Substitutions in a minibinder against the toxin RelE

A tryptophan near the N-terminus of the addiction module toxin RelE marks the site studied here, which also takes in the preceding strand and a helical stretch near the C-terminus. The binder is a 92-residue miniprotein. All structures are computed models of the complex, and all binding outcomes are predictions drawn from them, not measurements.

Target sequence: MYRVFRSEWYEKKLEKLDKSEQERIIKFEQSLKIEPYNGRPLGYKFFREKKFDGKRVIFLVYEEHQSVFLITITNKKAQQHEIDLIKSNLEVYKEELEKRIKEL

Starting binder sequence: GVSPAEARRVLNNAQIAINAYRAAVKNGIPPRAQRELGKLARKIARAARRFKKRLGSRRLARRLRRRIRAFRRVYQREFGVDPIPMFTAREI

In silico complex, binder last:
Amino acid sequence: MYRVFRSEWYEKKLEKLDKSEQERIIKFEQSLKIEPYNGRPLGYKFFREKKFDGKRVIFLVYEEHQSVFLITITNKKAQQHEIDLIKSNLEVYKEELEKRIKEL
Amino acid sequence: GVSPAEARRVLNNAQIAINAYRAAVKNGIPPRAQRELGKLARKIARAARRFKKRLGSRRLARRLRRRIRAFRRVYQREFGVDPIPMFTAREI
């Protein structure tokens, strides 16, 4: 079973969504514990998206750590810029997750 | 003082800002924006190096945060997007 982590960026986006959207996305989060590759790849198997009514959850799968990192929820207008920003920071995300995994 | 978690967060934000600048330059930006953001990115790098030498210093942490805030304002003005989202992980 995979461990699932939220970024603060993702949490802020999630809390701004309506209740129905939040419930659907939270259900998806739970599915990632069993199906970490749920959704579609964004050019790499580990770099994934899941669509929700014109919005997309962007997440990273770290198979070597059996962990998923939920990075953000983006809309169509900001999507490409936010994806490019995530790509430029992949190592920072990996290091952050690895530190949190060790905090048990 | 400055906790280890706080130090890690502010240094991560510094690196994210520098990476955002480099990505923007690679993708092409107006020369005026490149010059302005470049000056701010270099100030961030310098402040981060100084803070790394004294991780408990609240003064150096505040200085680094000020430089990051200035970069964020200009970047958001240019691109309408926050270059430094909060990346701290929390397990669910």

Each trial is compared with the working design, the best binder up to that point.

Trial 1. If Met86His and Arg90Pro are introduced, binding is predicted to weaken. In the starting binder, Met86 in helix 4 forms backbone hydrogen bonds with target Glu8 and Trp9, and Arg90 in the strand pairs with the backbone of target Arg6. The variant cannot be placed reliably. Proline lacks an amide hydrogen and may break the strand pairing, although neither substitution is tested alone.

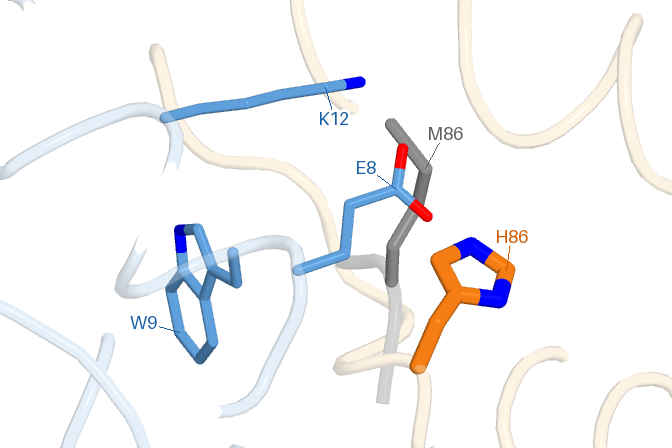
Met86His beside target Glu8, Trp9 and Lys12, with the old side chain gray, the new one orange and target residues blue. These views use one predicted model apiece and draw its polar contacts as dashes; some don't hold up in repeat predictions, and the text doesn't count them.

Trial 2. The Val81Pro and Glu91Ser variant's engagement with the target likely fades. The binder's loop residue Val81 originally rests on target His81, while its strand residue Glu91 lies against target Phe5 and forms a salt bridge with Arg3. Serine cannot supply that charge, but without a dependable model of the variant the cause remains uncertain.

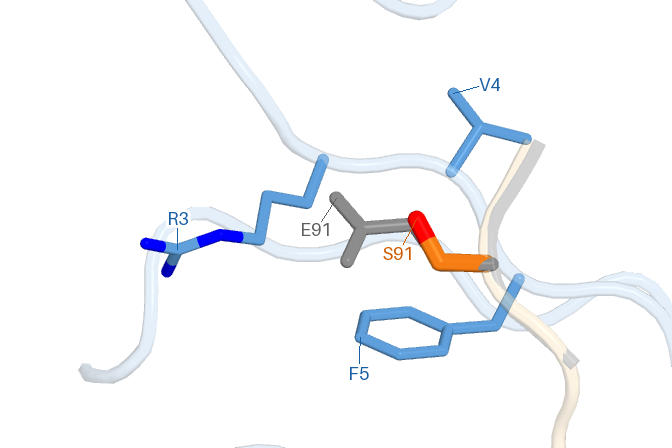
Glu91Ser beside target Arg3, Val4 and Phe5.

Trial 3. Pro30Asp with Thr88Asn is likely a wash. Both lie in binder loops. Position 30 makes no lasting target contact in either form, and Asn88 keeps the backbone hydrogen bond to target Glu8, so the lost threonine packing appears dispensable.

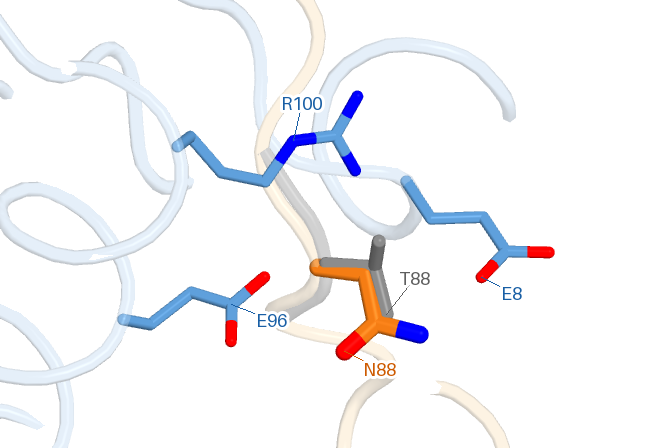
Thr88Asn beside target Glu8, Glu96 and Arg100.

Trial 4. Once Ala89His and Arg90Glu are placed in the strand, the binder is predicted to bind about as before. Ala89 sits against target Phe5, Phe69 and Arg100, whereas histidine only grazes Arg100. Glu90 loses the backbone pairing with target Arg6 and the salt bridge to Glu11. New hydrogen bonds from binder helix 1 to target Asn89 and Glu96 may compensate.

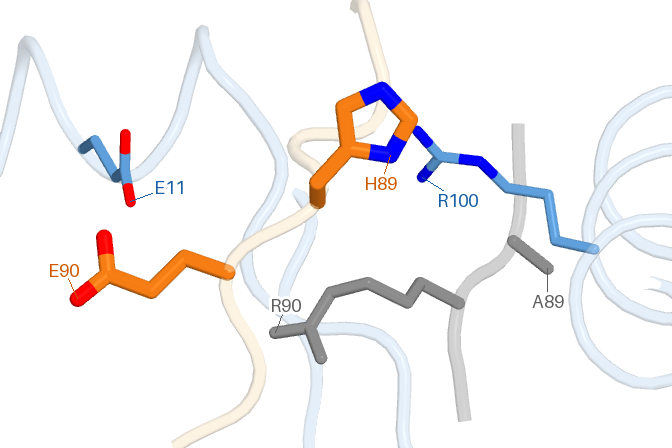
Ala89His and Arg90Glu near target Glu11 and Arg100, with the old binder overlaid on the new pose.

Trial 5. After Ala20Trp and Phe87Tyr, the binder likely binds as before. Trp20 reaches from helix 1 to target Trp9 and Leu85, where alanine only brushes Leu85. In helix 4, position 87 keeps target Tyr93 but trades Trp9 for Glu96. Helix 1 loses packing elsewhere, so gains and losses may cancel.

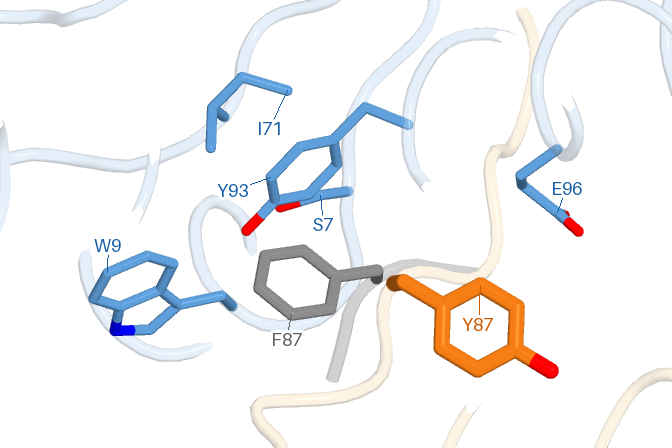
Phe87Tyr among target Trp9, Tyr93 and Glu96.

Trial 6. If Arg8Asn and Arg90Glu are introduced, predicted binding stays about the same. Position 8 in binder helix 1 exchanges salt bridges with target Glu96 and Glu103 for a hydrogen bond to Lys99. Glu90 keeps the backbone pairing with target Arg6 and bridges to Arg100 instead of Glu11, suggesting that either charge can find a partner here.

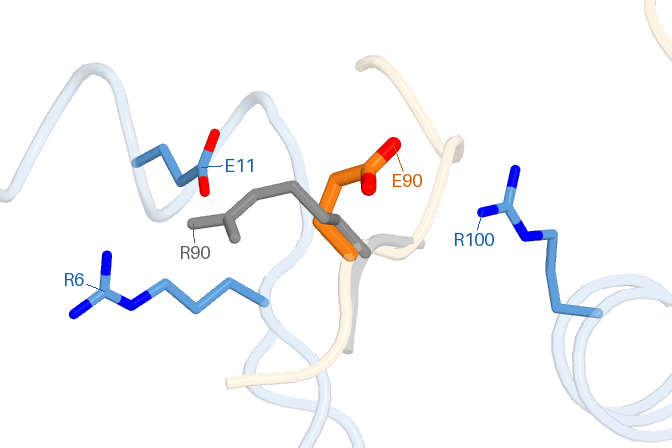
Arg90Glu beside target Arg6, Glu11 and Arg100.

Trial 7. With Tyr75Gln and Val81Gln, engagement with the target likely weakens. Binder Tyr75 in helix 3 and Val81 both press on target His81, and the tyrosine also hydrogen bonds to it. Two flexible, polar glutamines may cover this ring poorly, though the variant yields no trustworthy pose to confirm it.

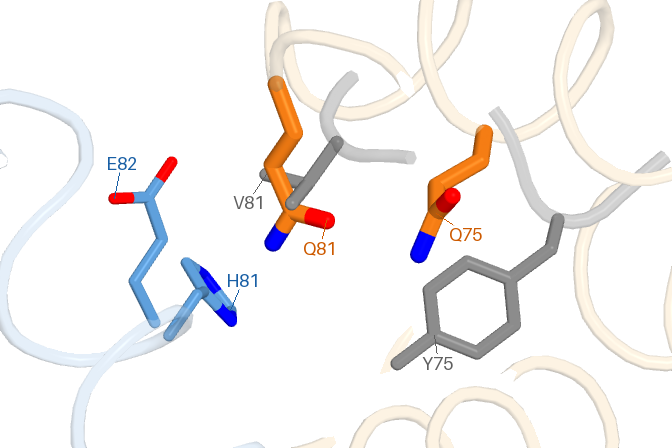
Val81Gln and Tyr75Gln beside target His81 and Glu82.

Trial 8. Arg8Phe with Phe87Val is likely neutral. Binder Phe8 still touches target Lys99 but forms no salt bridges, and Val87 keeps target Tyr93 while losing Trp9. Neither the arginine's charge nor a ring at position 87 seems essential. The starting binder remains the working design.

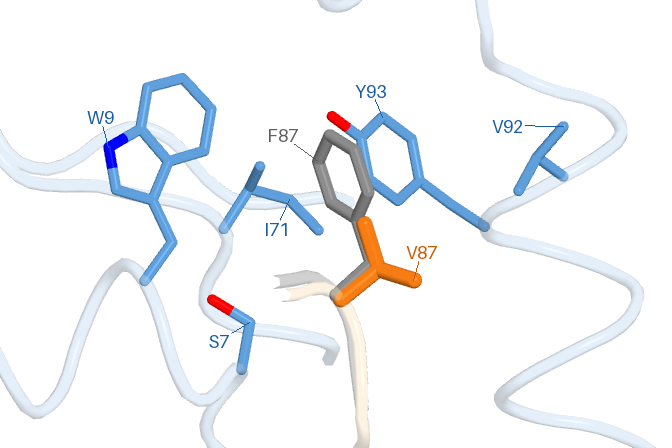
Phe87Val among target Trp9, Val92 and Tyr93.

Trial 9. Once Pro85Glu and Met86Gly are placed in helix 4, the binder is predicted to bind far more tightly. Pro85 simply leans on target Trp9. In the new, shifted pose, Glu85 takes over the backbone hydrogen bonds to target Glu8 and Trp9 from position 86 and adds a salt bridge to Lys12, despite the nearby negative charge of Glu8. Gly86 makes only glancing contact.

Replacing proline frees an amide hydrogen, and glycine may ease the change of register, but their contributions cannot be separated. In helix 1, binder Asn19 and Asn27 gain hydrogen bonds to target Glu95 and Ser88 respectively, while binder Arg8 leaves target Lys99 and Glu103. This variant becomes the working design.

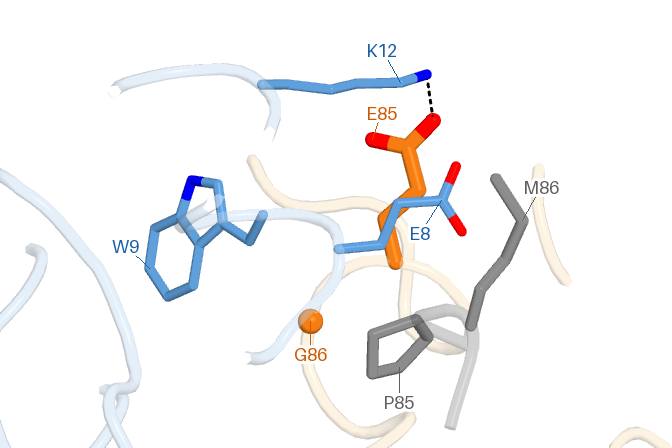
Pro85Glu and Met86Gly near target Glu8, Trp9 and Lys12, with the old binder overlaid on the new pose.

Trial 10. After Val81Pro and Phe87Pro, the binder likely binds far more loosely. In the working design, Val81 covers target Trp9 and Leu85, and Phe87 lies against target Asn89, Val92 and Tyr93. Pro81 loses both partners and Pro87 loses Asn89. The pose shifts and the new helix 1 hydrogen bonds disappear, perhaps because the prolines constrain the backbone on either side of binder Glu85.

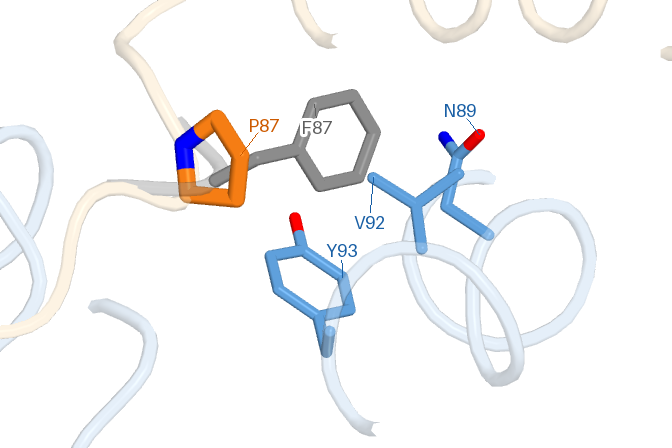
Phe87Pro beside target Asn89, Val92 and Tyr93.

Trial 11. If Ala20Leu and Glu85His are introduced, binding is predicted to weaken greatly. Binder Leu20 gains contact with target Leu85, but His85 keeps neither the backbone bonds to target Glu8 and Trp9 nor the bridge to Lys12, and the binder moves. Losing this anchor is the more plausible cause, since histidine offers the lysine no negative charge.

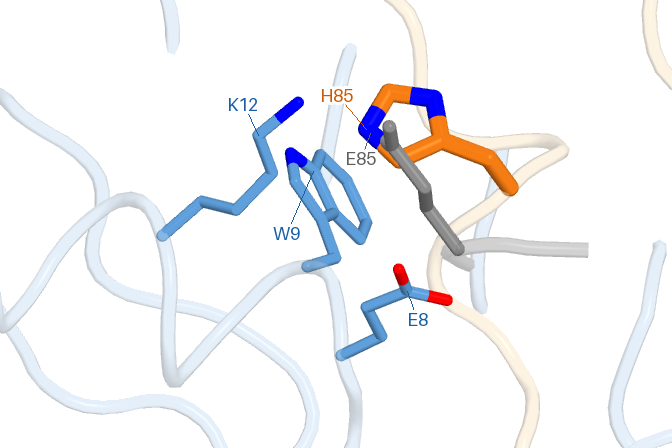
Glu85His beside target Glu8, Trp9 and Lys12.

Trial 12. The Gly86Asn and Arg90Ser variant's engagement with the target likely intensifies. Unlike glycine, Asn86 fits against target Trp9 and Tyr93 and hydrogen bonds to the tyrosine. Ser90 keeps the backbone pairing with target Arg6 and removes a positive charge beside it, at the cost of the bridge to target Glu11. Either change may contribute, and both enter the working design.

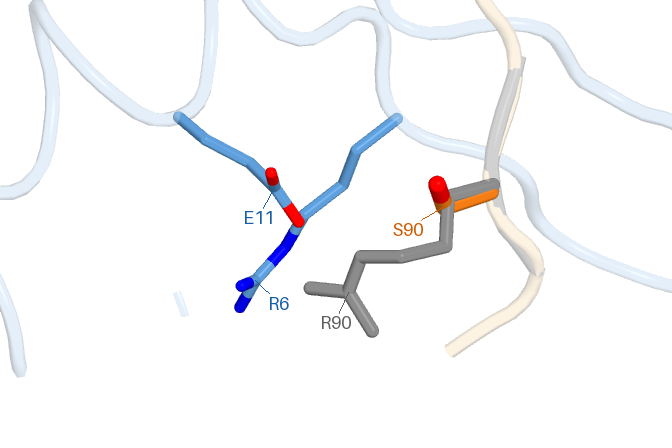
Arg90Ser beside target Arg6 and Glu11.

Trial 13. Ala23Pro with Glu91Asp is likely a large setback. Pro23 touches target Asp84, Leu85 and Ser88, where alanine makes little contact, but it may distort helix 1, since binder Asn27 loses target Ser88. Asp91 keeps target Phe5 but loses the salt bridge to Arg3, presumably because it is one carbon shorter.

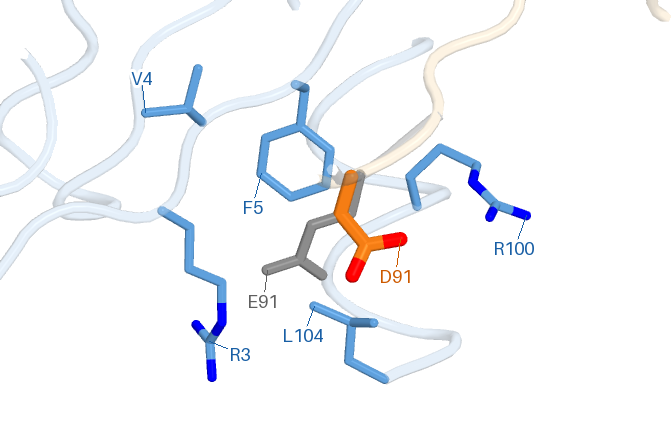
Glu91Asp beside target Arg3, Val4 and Phe5.

Trial 14. Once Ile16Lys and Glu91Leu are in place, the binder is expected to bind as before, and neither is kept. In helix 1, Lys16 turns a packing contact with target Glu96 into a salt bridge. Leu91 loses the bridge to target Arg3 but still lies along both Arg3 and Phe5. Reach may matter more than charge at position 91, or the new bridge may offset the lost one.

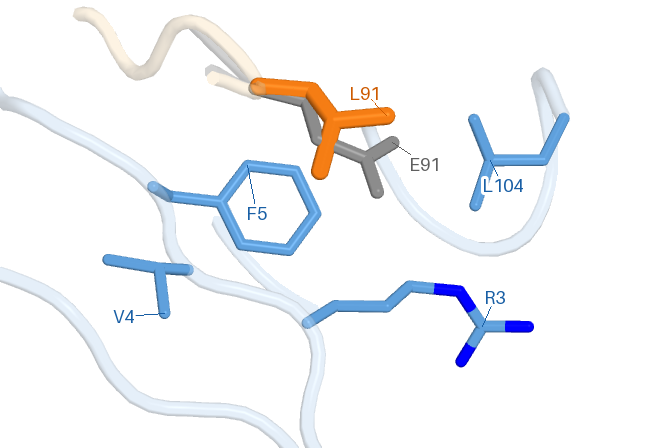
Glu91Leu beside target Arg3, Phe5 and Leu104.

Trial 15. After Asn12Ala and Glu85Trp, the binder likely binds much more loosely. Position 12 in helix 1, previously peripheral, now meets target Glu96. Trp85 finds a hydrophobic patch including target Trp9, Ile71 and Tyr93, but gives up the glutamate's backbone bonds and salt bridge as the pose shifts. The added packing apparently cannot replace those polar contacts.

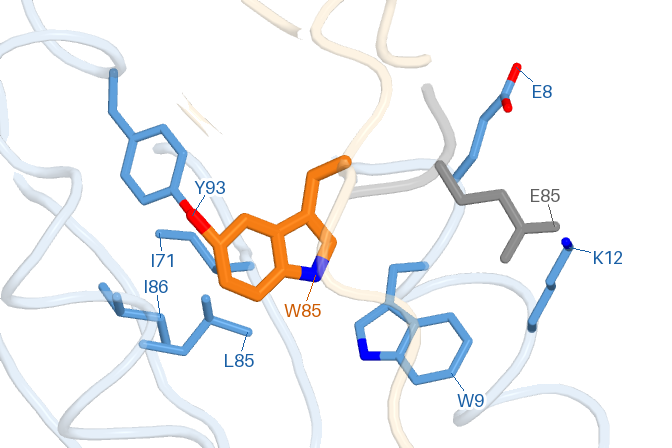
Glu85Trp among target Glu8, Trp9, Lys12, Ile71 and Tyr93.

Trial 16. If Ala23Ser and Thr88Gln are introduced, predicted binding hardly changes, and the working design stands. Binder Ser23 turns light contact with target Ser88 and Asn89 into hydrogen bonds, while Gln88 loses the backbone bond to target Glu8. The two effects may balance.

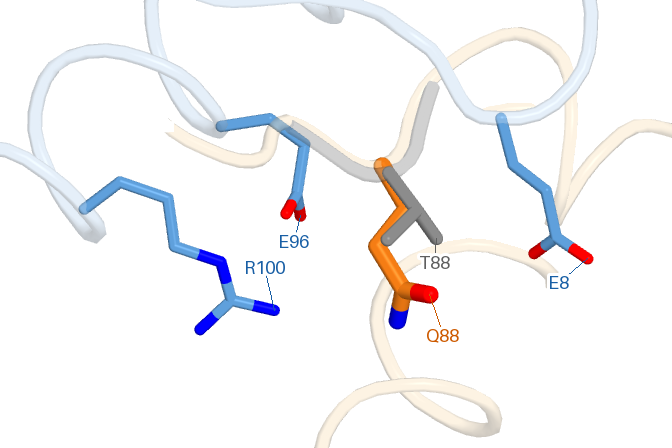
Thr88Gln beside target Glu8, Glu96 and Arg100.

Trial 17. With Ala89Phe and Ser90Arg, engagement with the target likely fades sharply. Binder Phe89 extends beyond target Phe5 and Phe69 to Ile71 and Leu97, and Arg90 regains both the bridge to target Glu11 and the like charge beside Arg6. The pose shifts, and helix 1 loses its hydrogen bonds to target Glu95 and Ser88. The phenyl ring may displace the binder by wedging into a site that the tolerated histidine of trial 4 stays out of, though arginine may share the blame.

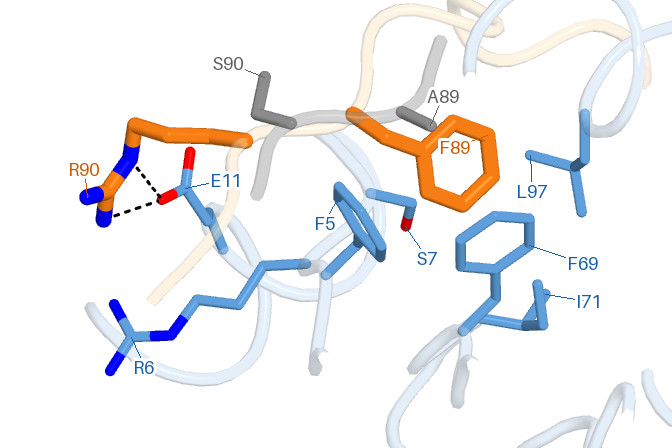
Ala89Phe and Ser90Arg among target Phe5, Arg6, Glu11, Phe69, Ile71 and Leu97.

Trial 18. Phe79Val with Phe87Asn is likely a major setback. Binder Phe79 in helix 3 covers target Leu85 and makes a backbone hydrogen bond to His81, while Phe87 covers target Asn89, Val92 and Tyr93. No reliable complex emerges for the variant, so the loss of hydrophobic surface is only a probable explanation.

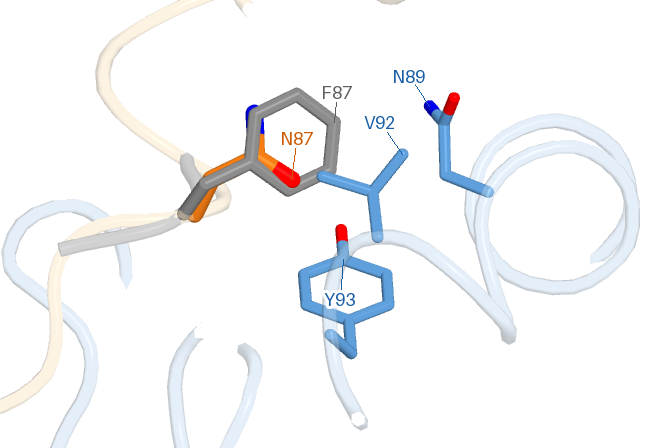
Phe87Asn beside target Asn89, Val92 and Tyr93.

The best design overall comes from trial 12. It differs from the start by Pro85Glu, Met86Asn and Arg90Ser, and is predicted to bind far better, through a confidently modelled interface.

Final binder sequence: GVSPAEARRVLNNAQIAINAYRAAVKNGIPPRAQRELGKLARKIARAARRFKKRLGSRRLARRLRRRIRAFRRVYQREFGVDPIENFTASEI

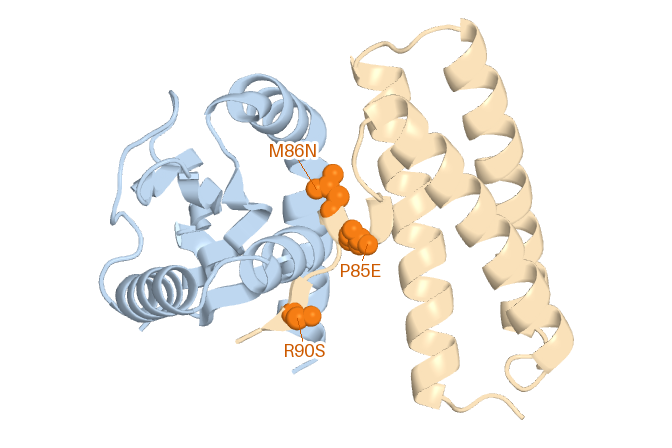
The final complex, with the target pale blue, the binder pale orange and the side chains that differ from the start as orange spheres.

The predictions favor an interface carried by binder positions 85 to 92. Glutamate at 85 binds the backbone of target Glu8 and Trp9 and pairs with Lys12. Asparagine at 86 hydrogen bonds to target Tyr93, and a hydrophobic residue such as phenylalanine at 87 covers target Val92 and Tyr93. Along the strand, the favored residues are a small alanine at 89, serine at 90, and a side chain at 91 long enough to lie along target Arg3 and Phe5. The backbones of positions 90 and 92 pair with target Arg6 and Val4. Hydrophobic Phe79 and Val81, with polar Asn19 and Asn27, complete the binder's side of the interface.

The predictions disfavor variants with histidine or tryptophan at 85, phenylalanine at 89, short side chains at 91, loss of both rings at 79 and 87, or proline at 23, 81, 87 or 90. Because every substitution is tested with a partner, each of these single-position preferences remains an inference.